How does a small helical protein hold on to a surface that mixes charge, grease and exposed backbone? This site on an OmpA family protein from Thalassobaculum combines a helix bearing arginines and leucines with the edge of a neighbouring strand, so a binder has to satisfy several kinds of chemistry at once. Every structure and binding outcome here is a computed estimate, and none has been measured.

The target sequence, possibly one domain of the protein: MPKRQEATPASAPVATTSSPAPQPSSQSASGDTTRIAFPGGQSQLPGDAAAKLDPVIAKLKEDSGLRLQLMAYANGDQDGANKARRLSLSRALAVRAYLIDNDIASTRMDVRALGNRADDGPADRVDLVVINR

The starting binder, 94 residues long: QTLMDALREFVRAFRGFPELAEKAERLYERIKRIYLESGSLEEIKELLQEFLEKVVRYLEENDDDDDDDDEDDRIFDKALEFMDYLDRLAEERQ

The binder presents its third and fourth helices. On the third, Lys45 and Gln49 reach the target's strand at Asp110 and Val111, and Glu53 pairs with the target's Arg96. On the fourth, Asp73, Asp77 and Asp84 pair with the target's Arg85 and Arg86, while Phe76 and Leu80 cover its Leu89. All mutations are in the binder, and each variant is built from and compared with the best design so far, initially this one.

Evaluate Glu46 to Gln with Met83 to Thr: is the predicted binding better, worse or equivalent? Much worse. Position 46, on the third helix, trades packing on the target's Thr107 for a hydrogen bond to its Met109 backbone. The shorter Thr83 loses methionine's faint contact with the target's Leu89 and Val111, and the binder's Gln49 lets go of the Val111 backbone. The new hydrogen bond apparently cannot compensate.

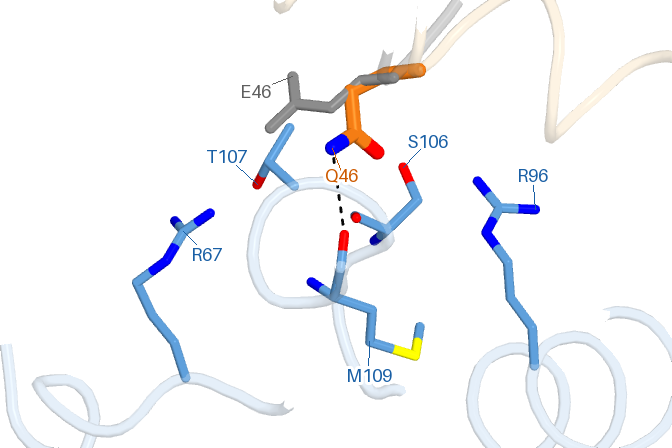
Glu46 to Gln near the target's Thr107 and Met109, with the old side chain gray, the new one orange and target residues blue. Here and below, any dashes link polar atoms that lie close in one sampled model; the text counts only contacts that most of the models share.

Is my colleague right that Gln49 to Asp with Leu52 to Val is predicted to bind more poorly? Yes, far more poorly, with no reliable placement on the target. Gln49 had packed against the target's Val111 and hydrogen bonded to its backbone, while Leu52 grazed its Leu89 and Leu93. Both replacements are shorter, and aspartate may also be repelled by the target's Asp110.

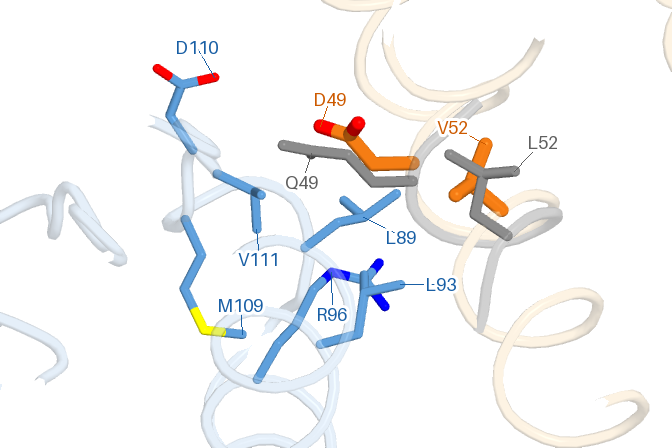
Gln49 to Asp and Leu52 to Val, laid onto the earlier design's pose, near the target's Leu93, Asp110 and Val111.

I'm curious whether Lys45 to Arg, Glu46 to Leu, Gln49 to Asn and Asp84 to Gln together give a firmer predicted hold. No, a much looser one, and the complex is too uncertain to read. Asparagine keeps the amide at 49 but shortens its reach toward the target's strand, and Gln84 lacks the charge that paired with the target's Arg85. Either could matter, but the four mutations cannot be separated.

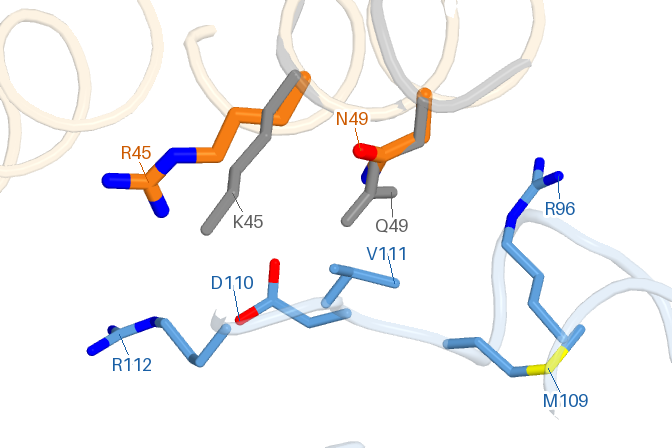
Gln49 to Asn and Lys45 to Arg, laid onto the earlier design's pose, beside the target's Asp110, Val111 and Arg112.

Does combining Gln49 to Glu, Val56 to Leu, Phe76 to Tyr and Asp77 to Tyr undermine predicted binding? Yes, severely, and no convincing pose remains. Glutamate has glutamine's length but cannot donate a side-chain hydrogen bond to the target's backbone. Tyr77 also removes a charged partner of the target's Arg86, so there are plausible costs on both helices.

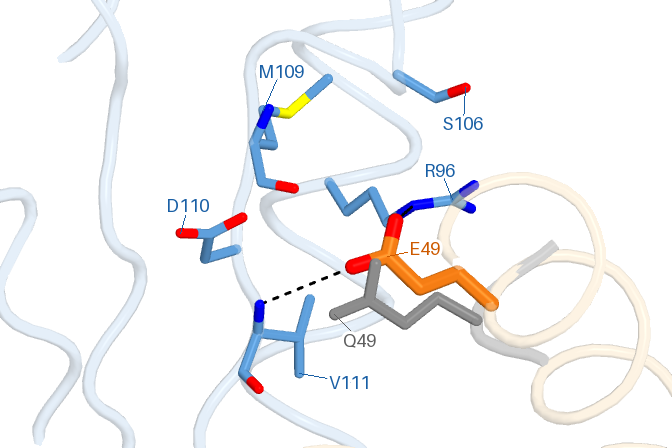
Gln49 to Glu near the target's Arg96, Asp110 and Val111.

Evaluate Lys45 to Arg with Glu46 to Phe: a better, worse or equivalent binder in the prediction? Better. Arg45 keeps lysine's salt bridge to the target's Asp110 and hydrogen bond to its Val111 backbone, and adds packing against Asp110, though it still lies near the like-charged Arg112. Phe46 puts a nonpolar ring against the target's Thr107, and the binder's Asp87 gains a salt bridge to Arg112. Closer packing and the extra charge pair may both help. This becomes the best design so far, and both mutations carry forward.

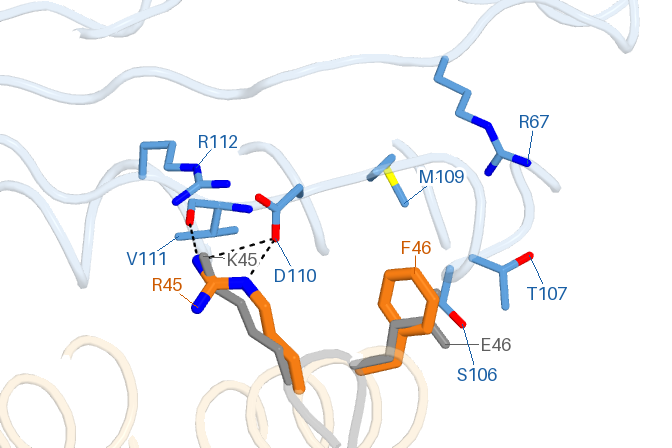
Lys45 to Arg and Glu46 to Phe beside the target's Thr107, Asp110, Val111 and Arg112.

My colleague expects Phe46 to Trp, Phe76 to Tyr, Asp84 to Gly and Asp87 to Leu to lower the computed affinity together; does that hold? Yes, by a wide margin. Trp46 adds a hydrogen bond to the target's Thr107 backbone, but the fourth helix loses its salt bridges to the target's Arg85 and Arg112. Tyr76 also slips off the target's Leu89, and glycine may destabilize the helix. These losses probably outweigh the gain.

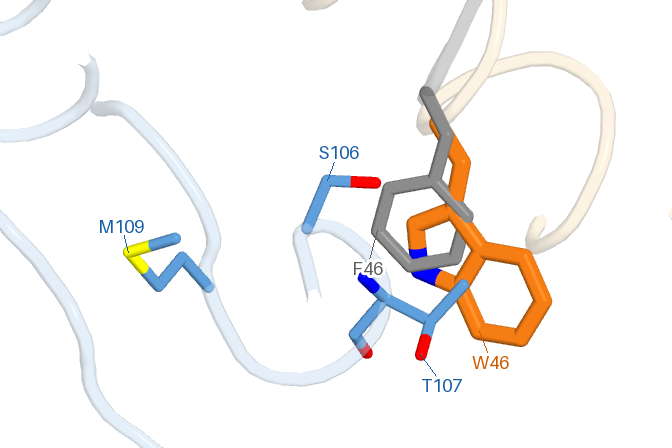
Phe46 to Trp beside the target's Ser106, Thr107 and Met109.

I'd welcome your view: does Leu52 to Ile with Asp87 to His leave the target more firmly bound in the prediction? No, less firmly. Leu52 had settled against the target's Leu93, which the differently branched isoleucine only brushes. His87 rests on the target's Arg112 without the salt bridge that aspartate made. Small gains elsewhere, including the binder's Met83 meeting the target's Val111, seem insufficient.

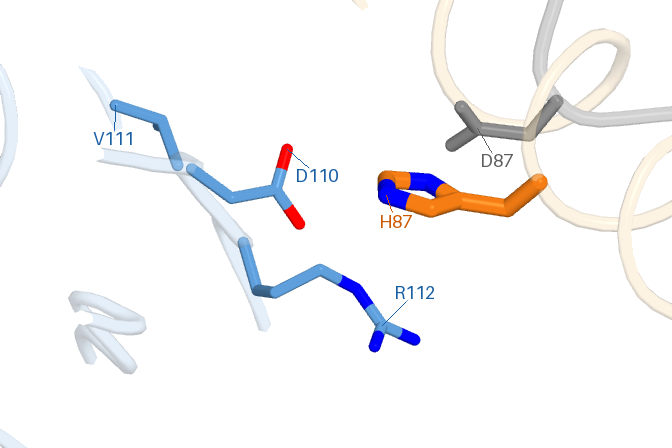
Asp87 to His near the target's Asp110, Val111 and Arg112.

Do Phe46 to Tyr, Gln49 to Tyr, Phe76 to Glu and Glu91 to Tyr together undermine the modelled binding of the best design so far? Yes, they do. Tyr46 gains a hydrogen bond to the target's Thr107 backbone, while Tyr49 keeps packing on its Arg96 and Val111 but forms no hydrogen bond. Glu76 touches the target's Arg86 without a salt bridge and abandons Leu89, and position 91 stays out of contact. The binder's Asp87 also loses the target's Arg112, so the damage may be shared.

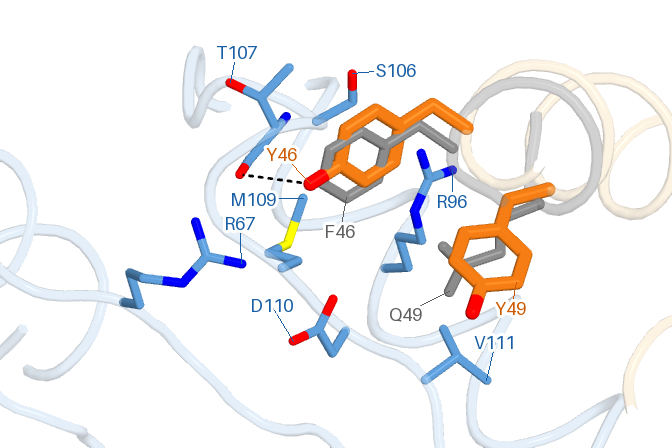
Gln49 to Tyr and Phe46 to Tyr near the target's Arg96, Thr107 and Val111.

Evaluate Gln49 to Arg with Leu52 to Ile: better, worse or equivalent predicted binding? Far worse, with no dependable pose. Ile52 also appeared in a variant with a milder decline, which casts suspicion on Arg49. It would bring positive charge to a position that packs against the target's Arg96.

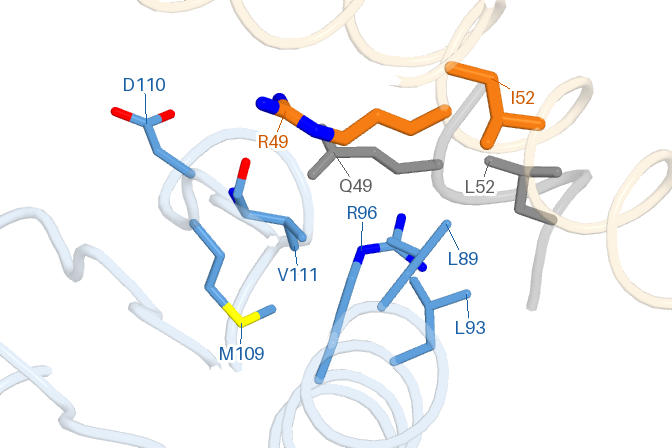
Gln49 to Arg and Leu52 to Ile near the target's Leu93, Arg96 and Val111.

Is it true, as my colleague thinks, that Asp77 to Ser with Leu80 to Ile weakens modelled binding? Yes, greatly. Serine loses both the packing and the salt bridge that Asp77 had with the target's Arg86. Leu80 had spanned the target's Arg85, Arg86 and Leu89, whereas isoleucine reaches only Arg85. Both residues are nonpolar, so shape appears to matter here too.

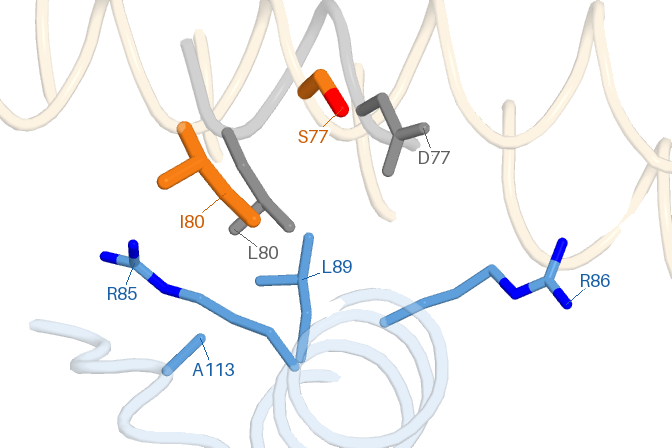
Leu80 to Ile and Asp77 to Ser facing the target's Arg85, Arg86 and Leu89.

I wonder whether Val56 to Leu, Leu80 to Glu, Asp87 to Pro and Glu91 to Arg tighten the predicted hold as a set. No, they loosen it drastically, leaving the binder's position uncertain. Glutamate might seem suited to the target's arginines, but position 80 also covers its nonpolar Leu89. Proline removes the charge that paired with the target's Arg112 and tends to break helices.

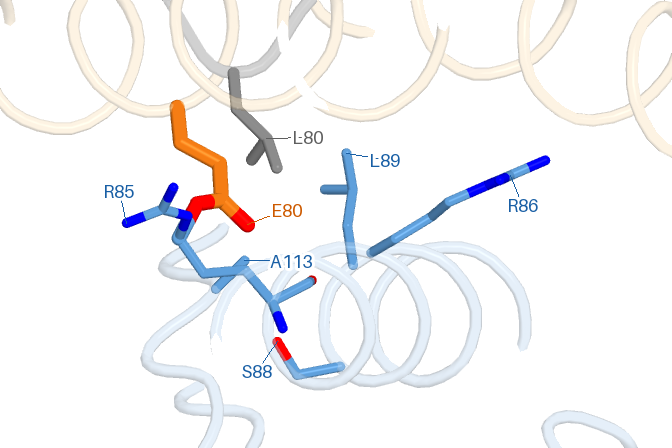
Leu80 to Glu facing the target's Arg85, Arg86 and Leu89.

Would Arg45 to His, Glu60 to Asn, Phe76 to Asp and Asp77 to Gln together erode the computed binding? Yes, heavily, and no trustworthy complex emerges. Short, mostly neutral histidine is a poor substitute in the salt bridge to the target's Asp110. The ring covering the target's Leu89 and a charge facing its Arg86 vanish too, whereas Glu60 had only skimmed its Ser43.

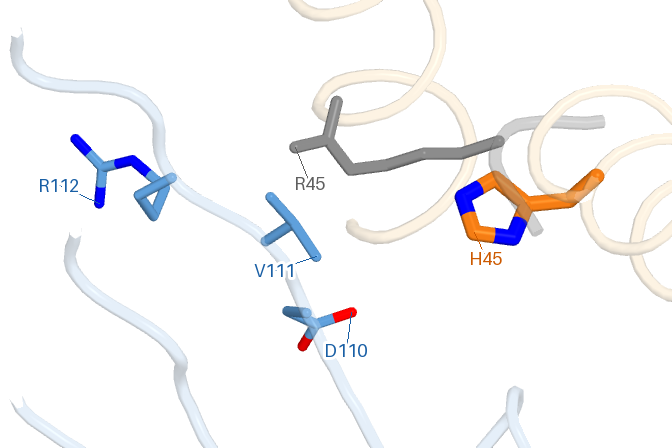
Arg45 to His beside the target's Asp110, Val111 and Arg112.

Evaluate Glu50 to Lys with Glu91 to Ser: is the binder expected to be better, worse or equivalent? Much worse, without a credible pose. The old contacts explain little, since Glu50 only grazed the target's Arg96 and Glu91 had no lasting partner. Lysine may repel Arg96, and both mutations reduce the binder's negative charge opposite an arginine-rich surface.

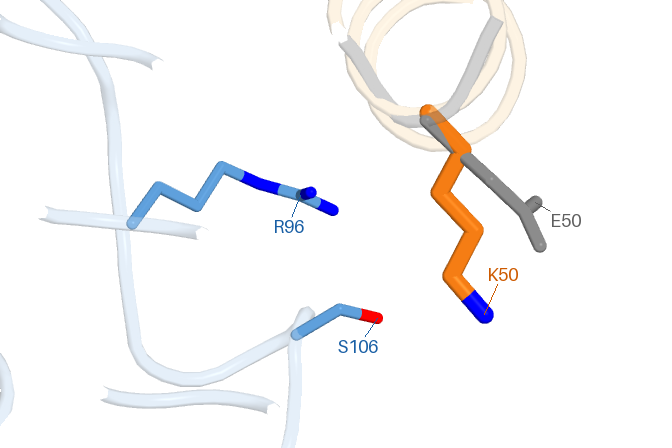
Glu50 to Lys, laid onto the earlier design's pose, near the target's Arg96 and Ser106.

My colleague thinks Val56 to Tyr with Asp84 to Glu gives poorer predicted binding; do you agree? No, it is comparable. Tyr56 keeps valine's contact with the target's Leu93 and extends to its Ala94, while Glu84 preserves the salt bridge to its Arg85. Both positions seem to have room for a larger residue, but the added contacts bring no clear benefit, and neither mutation is kept.

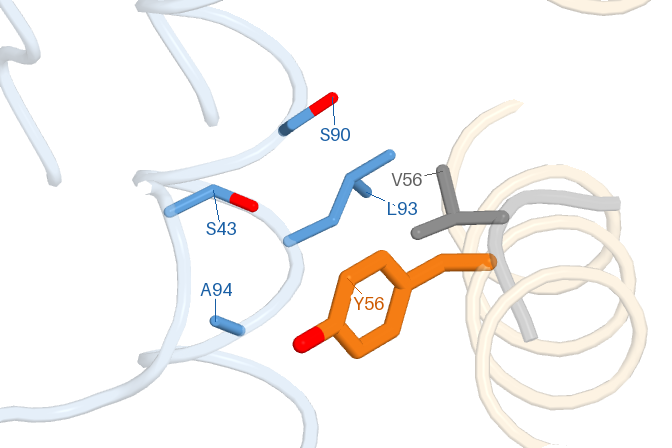
Val56 to Tyr near the target's Ser90, Leu93 and Ala94.

I'm curious whether Phe76 to Tyr with Leu80 to Tyr secures the target more firmly in the prediction. No, far less firmly, and the pose cannot be trusted. Both original side chains lay against the target's Leu89 and Arg86. Tyrosine brings a hydroxyl to each position, which could be costly if buried without a hydrogen-bonding partner.

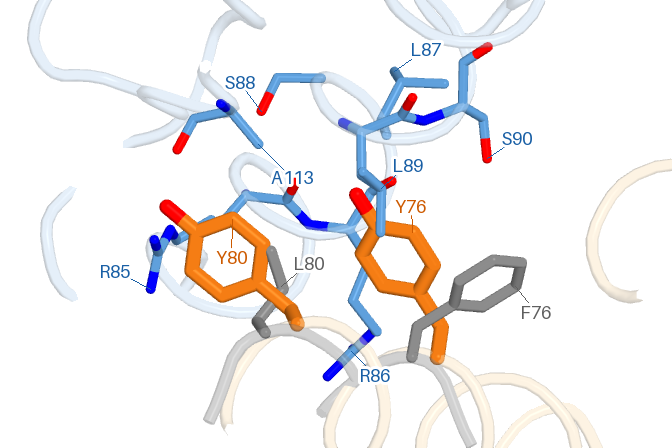
Leu80 to Tyr and Phe76 to Tyr, laid onto the earlier design's pose, facing the target's Arg85, Arg86 and Leu89.

Does Asp77 to Thr with Asp84 to Glu undercut the expected binding? Yes, sharply. Glu84 still pairs with the target's Arg85, but Thr77 loses its Arg86, and the binder's Leu80 comes away from that arginine too. Because Glu84 was tolerated alongside Tyr56, threonine is the likelier cause, perhaps through lost charge and its poor fit in helices.

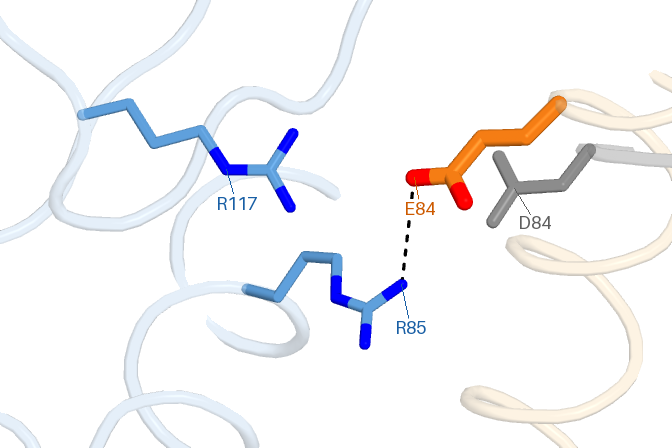
Asp84 to Glu near the target's Arg85 and Arg117.

Evaluate Arg45 to Lys, Phe46 to Gln, Leu80 to Arg and Glu91 to Trp together: better, worse or equivalent modelled binding? Far worse, with no settled placement. Lysine paired with the target's Asp110 in the starting design, so it is an unlikely sole cause. Gln46 removes the ring from the target's Thr107, and Arg80 would set a positive charge against its Arg85 and Arg86.

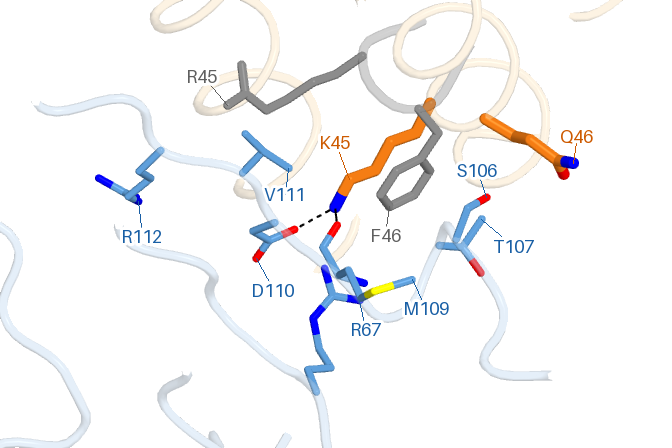
Arg45 to Lys and Phe46 to Gln beside the target's Thr107, Asp110 and Arg112.

Is my colleague right that Glu42 to Ile, Phe46 to Ala, Glu50 to Thr and Leu80 to Phe together make a poorer predicted binder? No, it is predicted to bind more strongly. Ile42 packs on the target's Thr107, where glutamate had no lasting contact. Little Ala46 fits against the target's Ser106 and Thr107, and its backbone hydrogen bonds to Arg96, as does Thr50. Phe80 keeps leucine's contacts with the target's Arg85, Arg86 and Leu89. Smaller side chains may let the third helix sit closer, although no mutation can be credited alone. The binder's Arg45 loses the target's Val111 backbone and Leu52 leaves Leu93, so neither contact seems essential. All four mutations are kept.

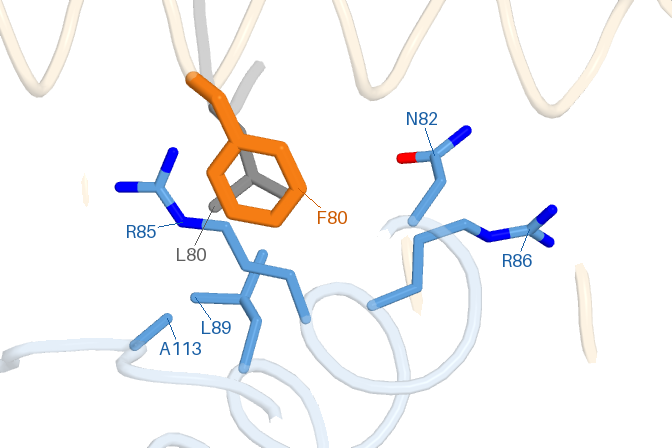
Leu80 to Phe facing the target's Arg85, Arg86 and Leu89.

That variant is the best design overall, with a confidently modelled interface and far better predicted binding than the start. It carries Ile42, Arg45, Ala46, Thr50 and Phe80.

Its sequence: QTLMDALREFVRAFRGFPELAEKAERLYERIKRIYLESGSLIEIRALLQTFLEKVVRYLEENDDDDDDDDEDDRIFDKAFEFMDYLDRLAEERQ

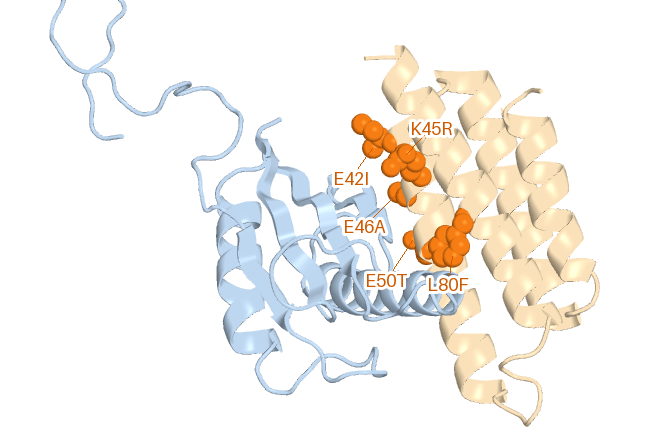
The whole final complex, with the target pale blue, the binder pale orange and side chains that differ from the start shown as orange spheres.

What, then, does this target want? On the binder's fourth helix, the predictions favor a nonpolar centre surrounded by acids. Phe76 and either Leu or Phe at 80 cover the target's Leu89 and adjacent arginines. Asp72 and Asp73 pair with the target's Arg86, Asp or Glu at 84 with Arg85, and Asp87 with Arg112. Asp77 also seems worth keeping: although it has no steady contact in the final complex, every variant replacing it fares badly.

On the third helix, they favor Arg45 and Gln49 facing the target's Asp110, Thr50 and Glu53 meeting its Arg96, and Ile42 with a small Ala46 against its Thr107. They disfavor replacing Gln49, placing hydroxyls or charges at 76 and 80, stripping acids from the fourth helix, and adding positive charge opposite the target's Arg85, Arg86 or Arg96. Because the mutations always come in groups, these preferences remain inferences from whole variants.